# Tuning a nanobody against an ASCH domain protein

The starting design was a 120-residue nanobody set against an ASCH domain-containing protein from Marinifilaceae. All structures and binding effects described here were predicted by computation, not measured.

Target sequence: MSQIHFHSDFYEAIKNGNKIQTARVDEPAPQLGKGEAIFDDKPSIEIQITKVIHKRFEELTIEEIKKDGFDSKEELWSVLLGFYPDLKQTDHLMLIEFSTIKTD

Starting nanobody: QVQLQESGGGLVQPGGSLRLSCAASGFIDENSLLSWVRQAPGEGREWVSSIFVANGNTYYADSVKGRFTIARDNVKNTLYLLMDSLKSDDTAVYYCARYTLYNYDVLRSWGQGTQVTVSS

A model of the two together, with the target as the first chain:
Amino acid sequence: MSQIHFHSDFYEAIKNGNKIQTARVDEPAPQLGKGEAIFDDKPSIEIQITKVIHKRFEELTIEEIKKDGFDSKEELWSVLLGFYPDLKQTDHLMLIEFSTIKTD
Amino acid sequence: QVQLQESGGGLVQPGGSLRLSCAASGFIDENSLLSWVRQAPGEGREWVSSIFVANGNTYYADSVKGRFTIARDNVKNTLYLLMDSLKSDDTAVYYCARYTLYNYDVLRSWGQGTQVTVSS
């Protein structure tokens, strides 16, 4: 059963099902199936890991970008460059798709 | 949890100036990117400008370079956009946004928007 660590700022978005994808670099791929989203100061959230894809940033589709909560590739790129000034469009990301398991 | 509220929009003639403000309530950690994004009628959202909280680095879309200035007052927890040499193409609803990054994950929070209209 895989555990995926998130910043606590993502807790509400994951809890509500509004965040259904995460992008990672240099991490082992999780197993598909039941897993947990874990946070520092928040309860864990049960998730179903449904898909794992490795892609270069330049290969991202608008559909994948919208799963990360952006309206355009230009918007996402400007944000990533703000945080990572040396990032290249040919750099690889691992995309993990998941859904939140609601107990109610 | 950060809430954002824009103000300072209005009607202005071409060539005019306007200063937008975005008041943030709540903690903004230094690993945050604060941005202005605009949406013209019938169009998608267009990124305008960003400032990275930790180091103060600023970024501008080509369409606004030399005309717009982004600034932050961390004491008042307020983001500004000083717009000069305004053109009709700058007419849009302007949104303040905060991005939090963790392992390439980005969380985005929006304000409600403020209307800027540039017309003669």

Residues are numbered sequentially along each chain, not by an antibody scheme.

The nanobody engaged the target mainly through its CDR3 loop, which combined hydrophobic packing with salt bridges to the target's Asp9, Lys19, Arg24, Asp71 and Glu75. Residues from CDR1, CDR2 and the framework leaned on the target helix carrying Ser78, Val79, Gly82 and Phe83. Each step mutated the current lead, meaning the best design so far, and was judged against it.

## Step 1: D105Y

Asp105 in CDR3 formed salt bridges with the target's Lys19 and Arg24 and hydrogen bonds to Thr22 and the Ala23 backbone. It also rested against target Phe10 and lay near the like charge of Asp68. The sequence containing D105Y was predicted to bind far more loosely and was dropped.

The variant could not be placed on the target with confidence. A bulky, neutral ring probably could not replace a compact carboxylate between positive charges.

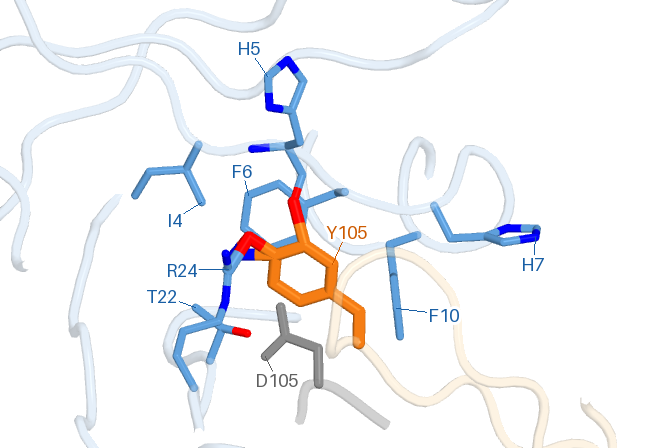
D105Y near target Phe10, Thr22 and Arg24, with the old side chain gray, the new one orange and target residues blue. In every panel, a dashed line is a polar contact in that particular model; some don't hold up in repeat predictions, and the text doesn't count them.

## Step 2: S32T and N103S

Ser32 in CDR1 only grazed the target's Phe83, while Asn103 in CDR3 lay against target Arg24. The variant with S32T and N103S showed essentially no change in computed affinity, and the current lead stayed.

Thr32 remained marginal. Ser103 gave up the Arg24 contact and made a backbone hydrogen bond to target Tyr84, while binder Tyr104 lost touch with target Leu87. These small changes may have cancelled out.

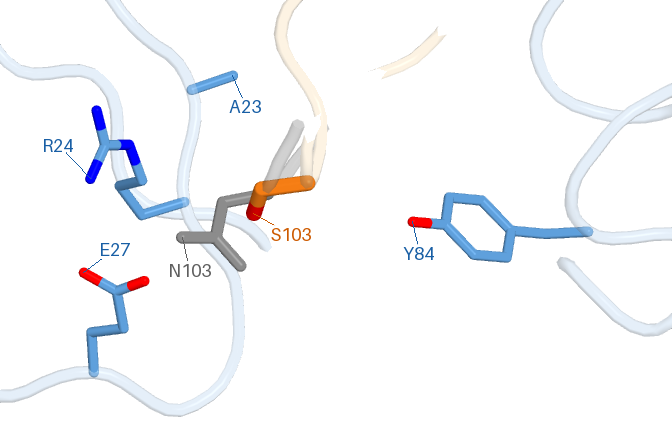
N103S beside target Ala23, Arg24, Glu27 and Tyr84.

## Step 3: F52Y and Y99R

Phe52 in CDR2 leaned on the target's Phe83. Tyr99 in CDR3 covered target Phe70 and Val79 and hydrogen-bonded to Glu75. Were the binder to take on F52Y and Y99R, the expected result would be a large loss of binding, so neither was kept.

No reliable complex emerged. Arginine might suit the target's Glu75, but it would also bring a charge onto a hydrophobic patch. Its effect could not be separated from that of the hydroxyl added at position 52.

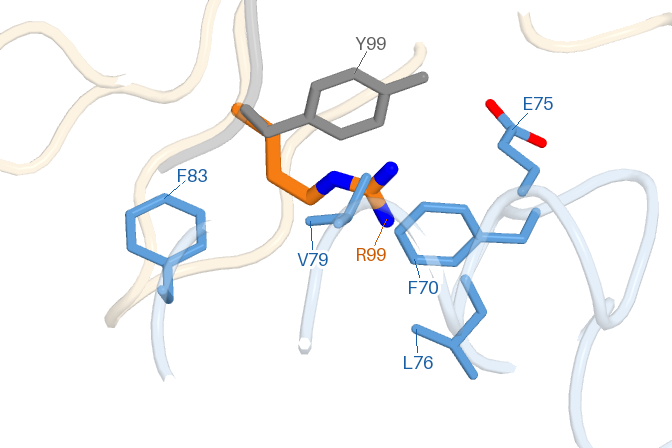
Y99R, overlaid on the earlier design's pose, near target Phe70, Glu75 and Val79.

## Step 4: L33S

Leu33 in CDR1 sat against the target's Val79 and Phe83. Within this part of the binding region, L33S had a neutral influence on predicted binding and was not adopted.

Ser33 scarcely reached either residue, but binder Phe52 gained contact with target Val79. That may have compensated for the missing leucine.

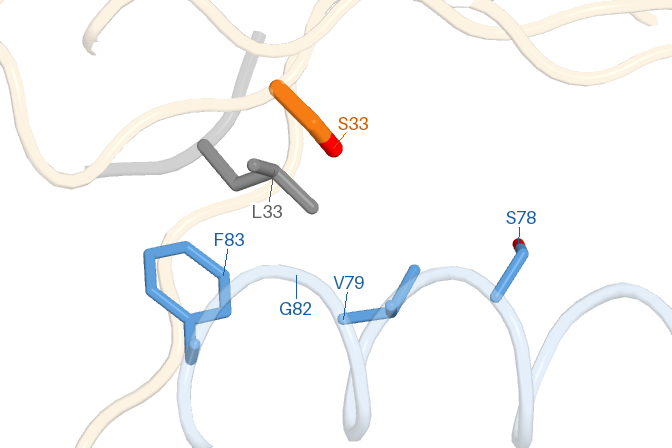
L33S facing target Ser78, Val79, Gly82 and Phe83.

## Step 5: S32T and R108L

Arg108 in CDR3 paired with the target's Asp71 and Glu75 and hydrogen-bonded to the Gly69 backbone, whereas binder Ser32 merely brushed target Phe83. Taken together, S32T and R108L appeared to disfavor binding in the model and were set aside.

The binding mode was uncertain. Leucine cannot form salt bridges, and S32T had been tolerated alongside N103S, so R108L was the likelier cause, although it was not tested alone.

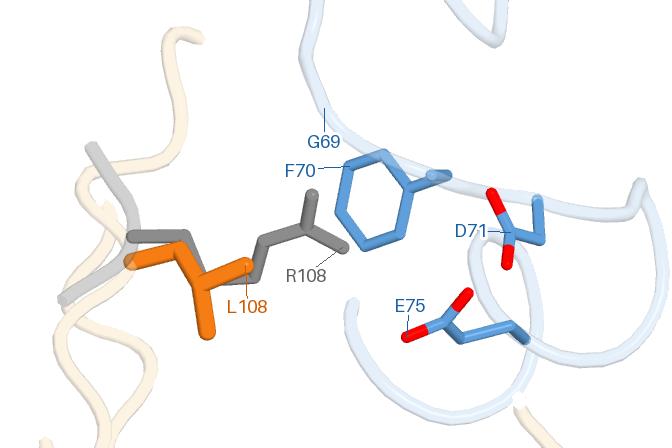
R108L beside target Gly69, Phe70, Asp71 and Glu75.

## Step 6: Y102N and D105S

Tyr102 in CDR3 lay along the target's His5, Phe6 and His7, and binder Asp105 bridged target Lys19 and Arg24. The sequence containing Y102N and D105S was predicted to bind more loosely and was discarded.

The model gave no trustworthy placement. The pair removed both an aromatic surface and a negative charge, and either loss could have been responsible.

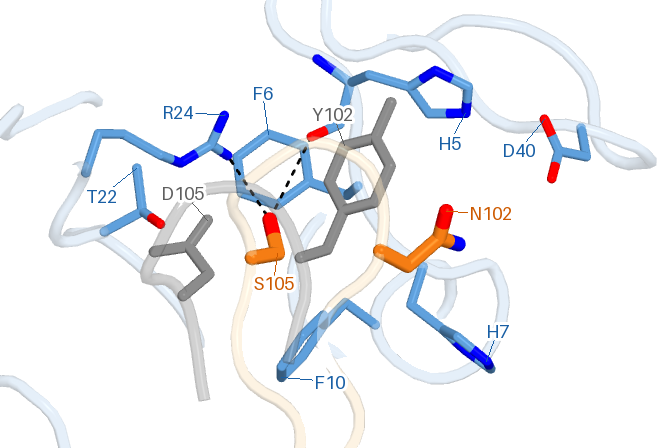
D105S and Y102N near target His5, Phe6, His7, Thr22 and Arg24.

## Step 7: Y102M

This mutation exchanged the binder ring lying along target His5, Phe6 and His7 for a flexible, nonpolar chain. Assessed against the target, Y102M showed a loss in computed affinity, leaving the current lead in place.

Its contacts could not be assigned reliably. The result suggested that hydrophobicity alone was insufficient here, and that the flat shape of tyrosine mattered.

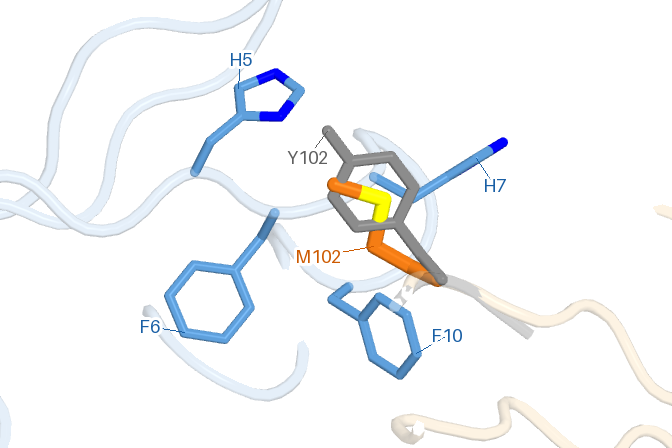
Y102M alongside target His5, Phe6, His7 and Phe10.

## Step 8: D105F

Phenylalanine replaced the CDR3 aspartate that linked the target's Lys19, Thr22 and Arg24. With D105F, the expected result was a loss of binding, and the mutation was not retained.

No convincing pose was found. Phenylalanine offers neither charge nor side-chain hydrogen bonds, so it presumably left this polar site without a partner.

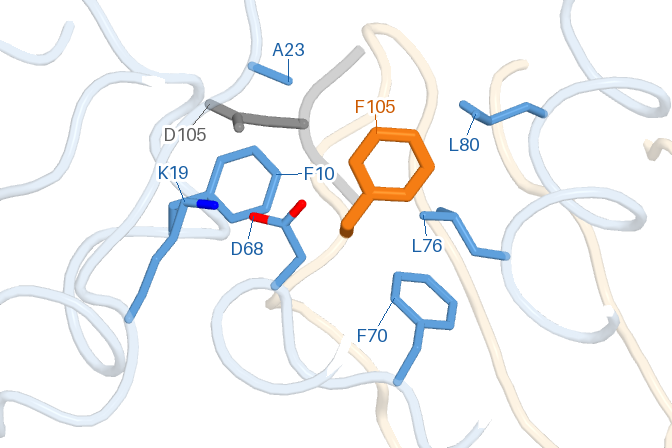
D105F, overlaid on the earlier design's pose, among target Phe10, Lys19, Ala23, Asp68 and Phe70.

## Step 9: S32W and D105W

Tryptophan replaced both Ser32, at the fringe of target Phe83, and Asp105, the partner of target Lys19 and Arg24. Within the binding region, S32W and D105W were predicted to disfavor binding, and both were dropped.

The complex was again poorly defined. Losing the carboxylate would fit the earlier results at position 105, though added bulk in CDR1 might have contributed.

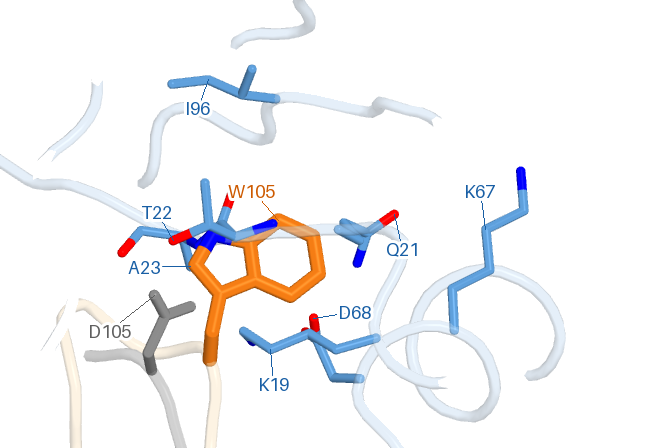
D105W, overlaid on the earlier design's pose, near target Lys19, Gln21, Thr22 and Asp68.

## Step 10: Y99W

The binder's Tyr99 combined packing against target Phe70 and Val79 with a hydrogen bond to Glu75. Taken on its own, Y99W appeared to disfavor modelled binding and was not kept.

No dependable structure showed why. Tryptophan is aromatic but larger, and it places its hydrogen-bond donor differently, so it may have been unable to serve both roles.

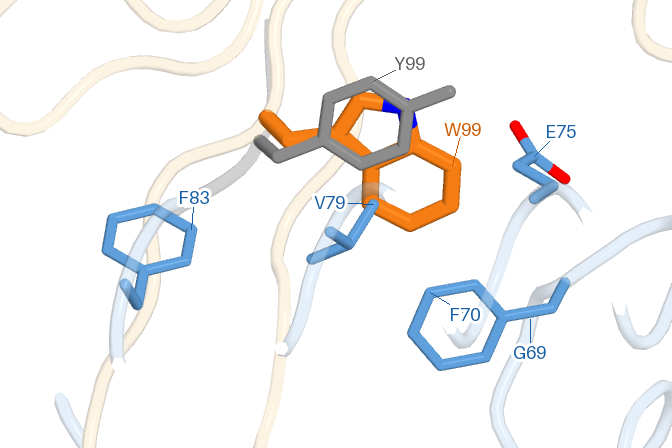
Y99W near target Phe70, Glu75, Val79 and Phe83.

## Step 11: T100A and Y104F

In CDR3, Thr100 touched the target's Asp9, and Tyr104 sat among target Ala23, Val25, Tyr84 and Leu87. The sequence containing T100A and Y104F was predicted to bind more tightly and became the current lead.

Phe104 kept target Ala23, Val25 and Tyr84, left Leu87, and reached Phe57 and Leu80. Ala100 lost the Asp9 contact and just skimmed target Phe83, while binder Asp105 was no longer close to target Asp68. Removing the ring's hydroxyl plausibly let it settle into a hydrophobic pocket, but neither mutation was tested alone, so the gain belonged to the pair.

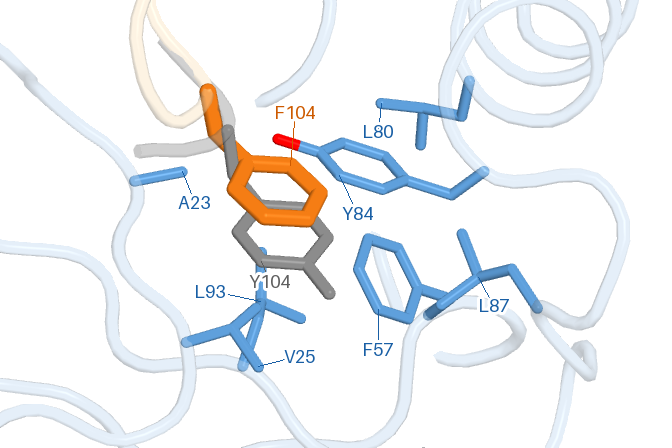
Y104F among target Ala23, Val25, Phe57, Leu80 and Tyr84.

## Step 12: Y102D

In the current lead, Tyr102 rested on the target's His7. Variant Y102D showed a loss in predicted affinity and was set aside.

Asp102 still touched His7 and added a hydrogen bond to its backbone. Binder Asp105 regained a hydrogen bond to the target's Ala23 backbone but again lay near Asp68. The added bonds apparently did not make up for losing the ring.

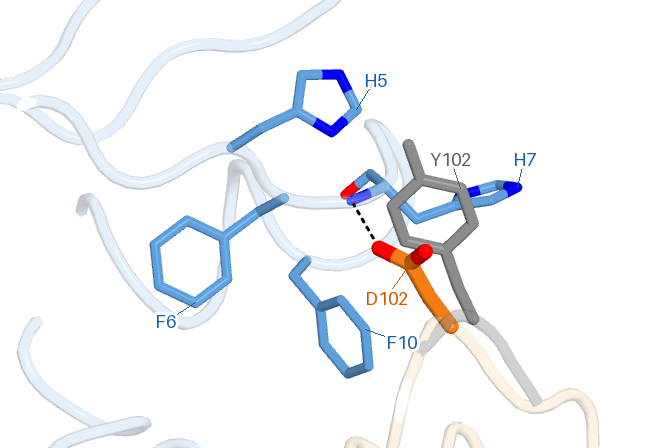
Y102D beside target His5, Phe6, His7 and Phe10.

## Step 13: L107S

Leu107 in CDR3 lay against the target's Asp9 and Phe10. When the binder took on L107S, the computed result was an improvement in binding, and the mutation joined T100A and Y104F in the current lead.

Ser107 hardly touched either residue. Binder Leu33 replaced Phe52 in contacting target Gly82, and binder Val106 met target Gly69 as Arg108 lost its hydrogen bond there. These shifts did not clearly explain the gain, though a small polar group may sit more comfortably than leucine beside the charged Asp9.

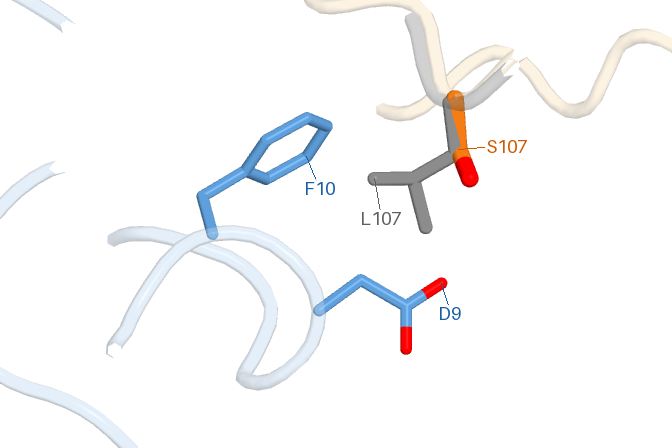
L107S next to target Asp9 and Phe10.

## Step 14: L101I

Leu101 in CDR3 nestled against the target's Phe83 and Tyr84. At this position, L101I was predicted to disfavor binding strongly and was rejected.

Ile101 kept Phe83 but lost Tyr84. Elsewhere, binder Trp47, Phe52 and Ser107 gained contacts with target Glu75, Gly82 and Phe10, respectively, while Leu33 and Val106 lost those acquired in the previous step. Isoleucine matches leucine in size but branches closer to the backbone, which probably kept it from fitting against both rings.

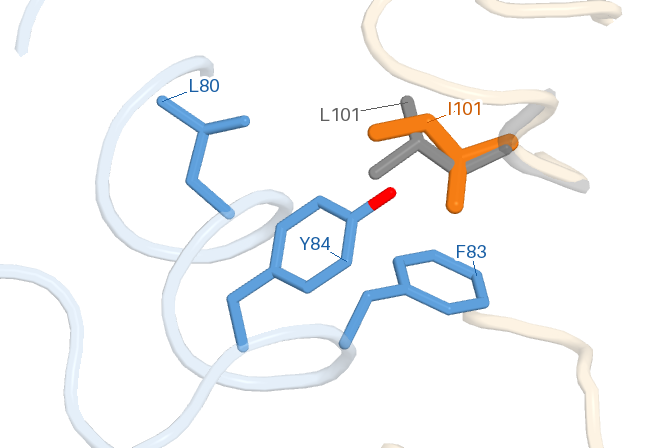
L101I facing target Leu80, Phe83 and Tyr84.

## Step 15: Y102E

The binder's Tyr102 now contacted target His7 and Phe10. Taken on its own, Y102E appeared to disfavor predicted binding strongly, and the current lead stood.

Glu102 retained only His7. Binder Arg98 gained a salt bridge with target Asp9, binder Tyr99 reached target Phe70, and binder Val106 traded target Gly69 for Val79, all without rescuing the variant. Lost aromatic packing was the likely cause, perhaps compounded by a negative charge near Asp9.

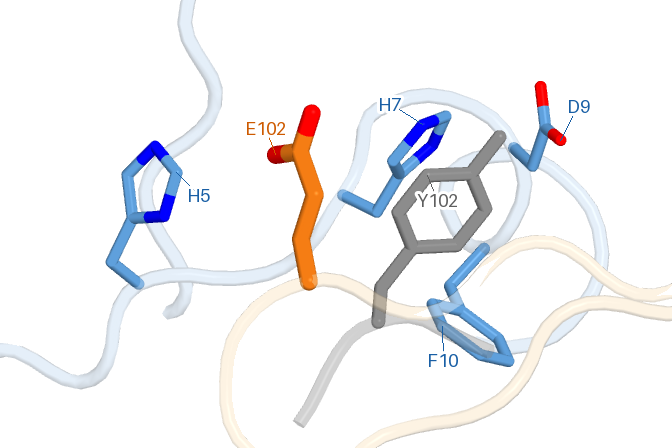
Y102E near target His5, His7, Asp9 and Phe10.

## Step 16: R108Y

Arg108 in CDR3 still formed salt bridges with the target's Asp71 and Glu75 and lay against the latter. The sequence containing R108Y was predicted to bind far more loosely and was not carried forward.

It had no well-defined position on the target. Like leucine earlier, tyrosine presumably deprived this acidic patch of its countercharge.

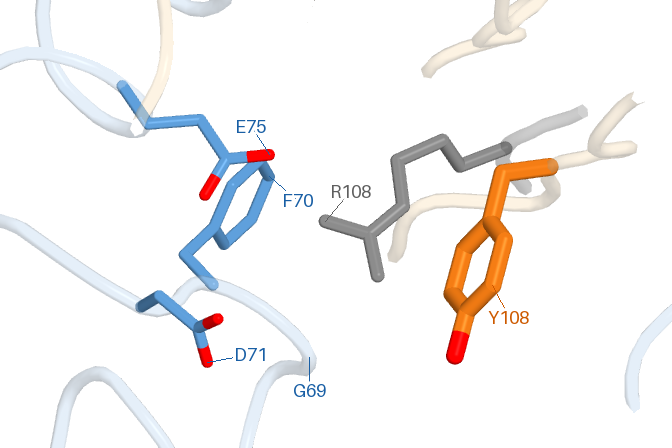
R108Y beside target Gly69, Phe70, Asp71 and Glu75.

## The final design: T100A, Y104F and L107S

The best design carried T100A, Y104F and L107S, all in CDR3. It was predicted to bind far better than the starting nanobody, although confidence in its modelled interface was only moderate.

Final nanobody: QVQLQESGGGLVQPGGSLRLSCAASGFIDENSLLSWVRQAPGEGREWVSSIFVANGNTYYADSVKGRFTIARDNVKNTLYLLMDSLKSDDTAVYYCARYALYNFDVSRSWGQGTQVTVSS

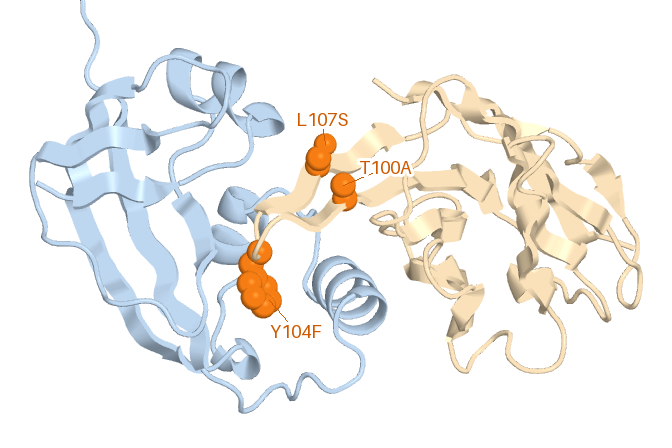
The final complex, with the target pale blue, the binder pale orange and the side chains that differ from the start as orange spheres.

## What this target wants from a binder

The predictions favored a CDR3 that matched the target's charges. Binder Asp105 served target Lys19, Thr22 and Arg24, while binder Arg108 served target Asp71 and Glu75. Every variant that replaced either with a neutral residue fared worse.

They also favored closely fitting hydrophobic and aromatic side chains: Tyr99 against target Glu75 and Val79, Leu101 against target Phe83 and Tyr84, and Tyr102 against target His7 and Phe10. The changes to avoid included even the conservative Y99W and L101I, as well as acidic or flexible replacements for Tyr102.

Predicted gains came from smaller side chains. Binder Phe104, introduced together with Ala100, occupied the pocket lined by target Ala23, Val25, Phe57, Leu80 and Tyr84, and serine was preferred to leucine at binder position 107. Binder positions 32, 33 and 103 tolerated the small polar residues tried. Overall, the predictions favored keeping the charged anchors and the fitted side chains at 99, 101 and 102, while trimming selected neighbors.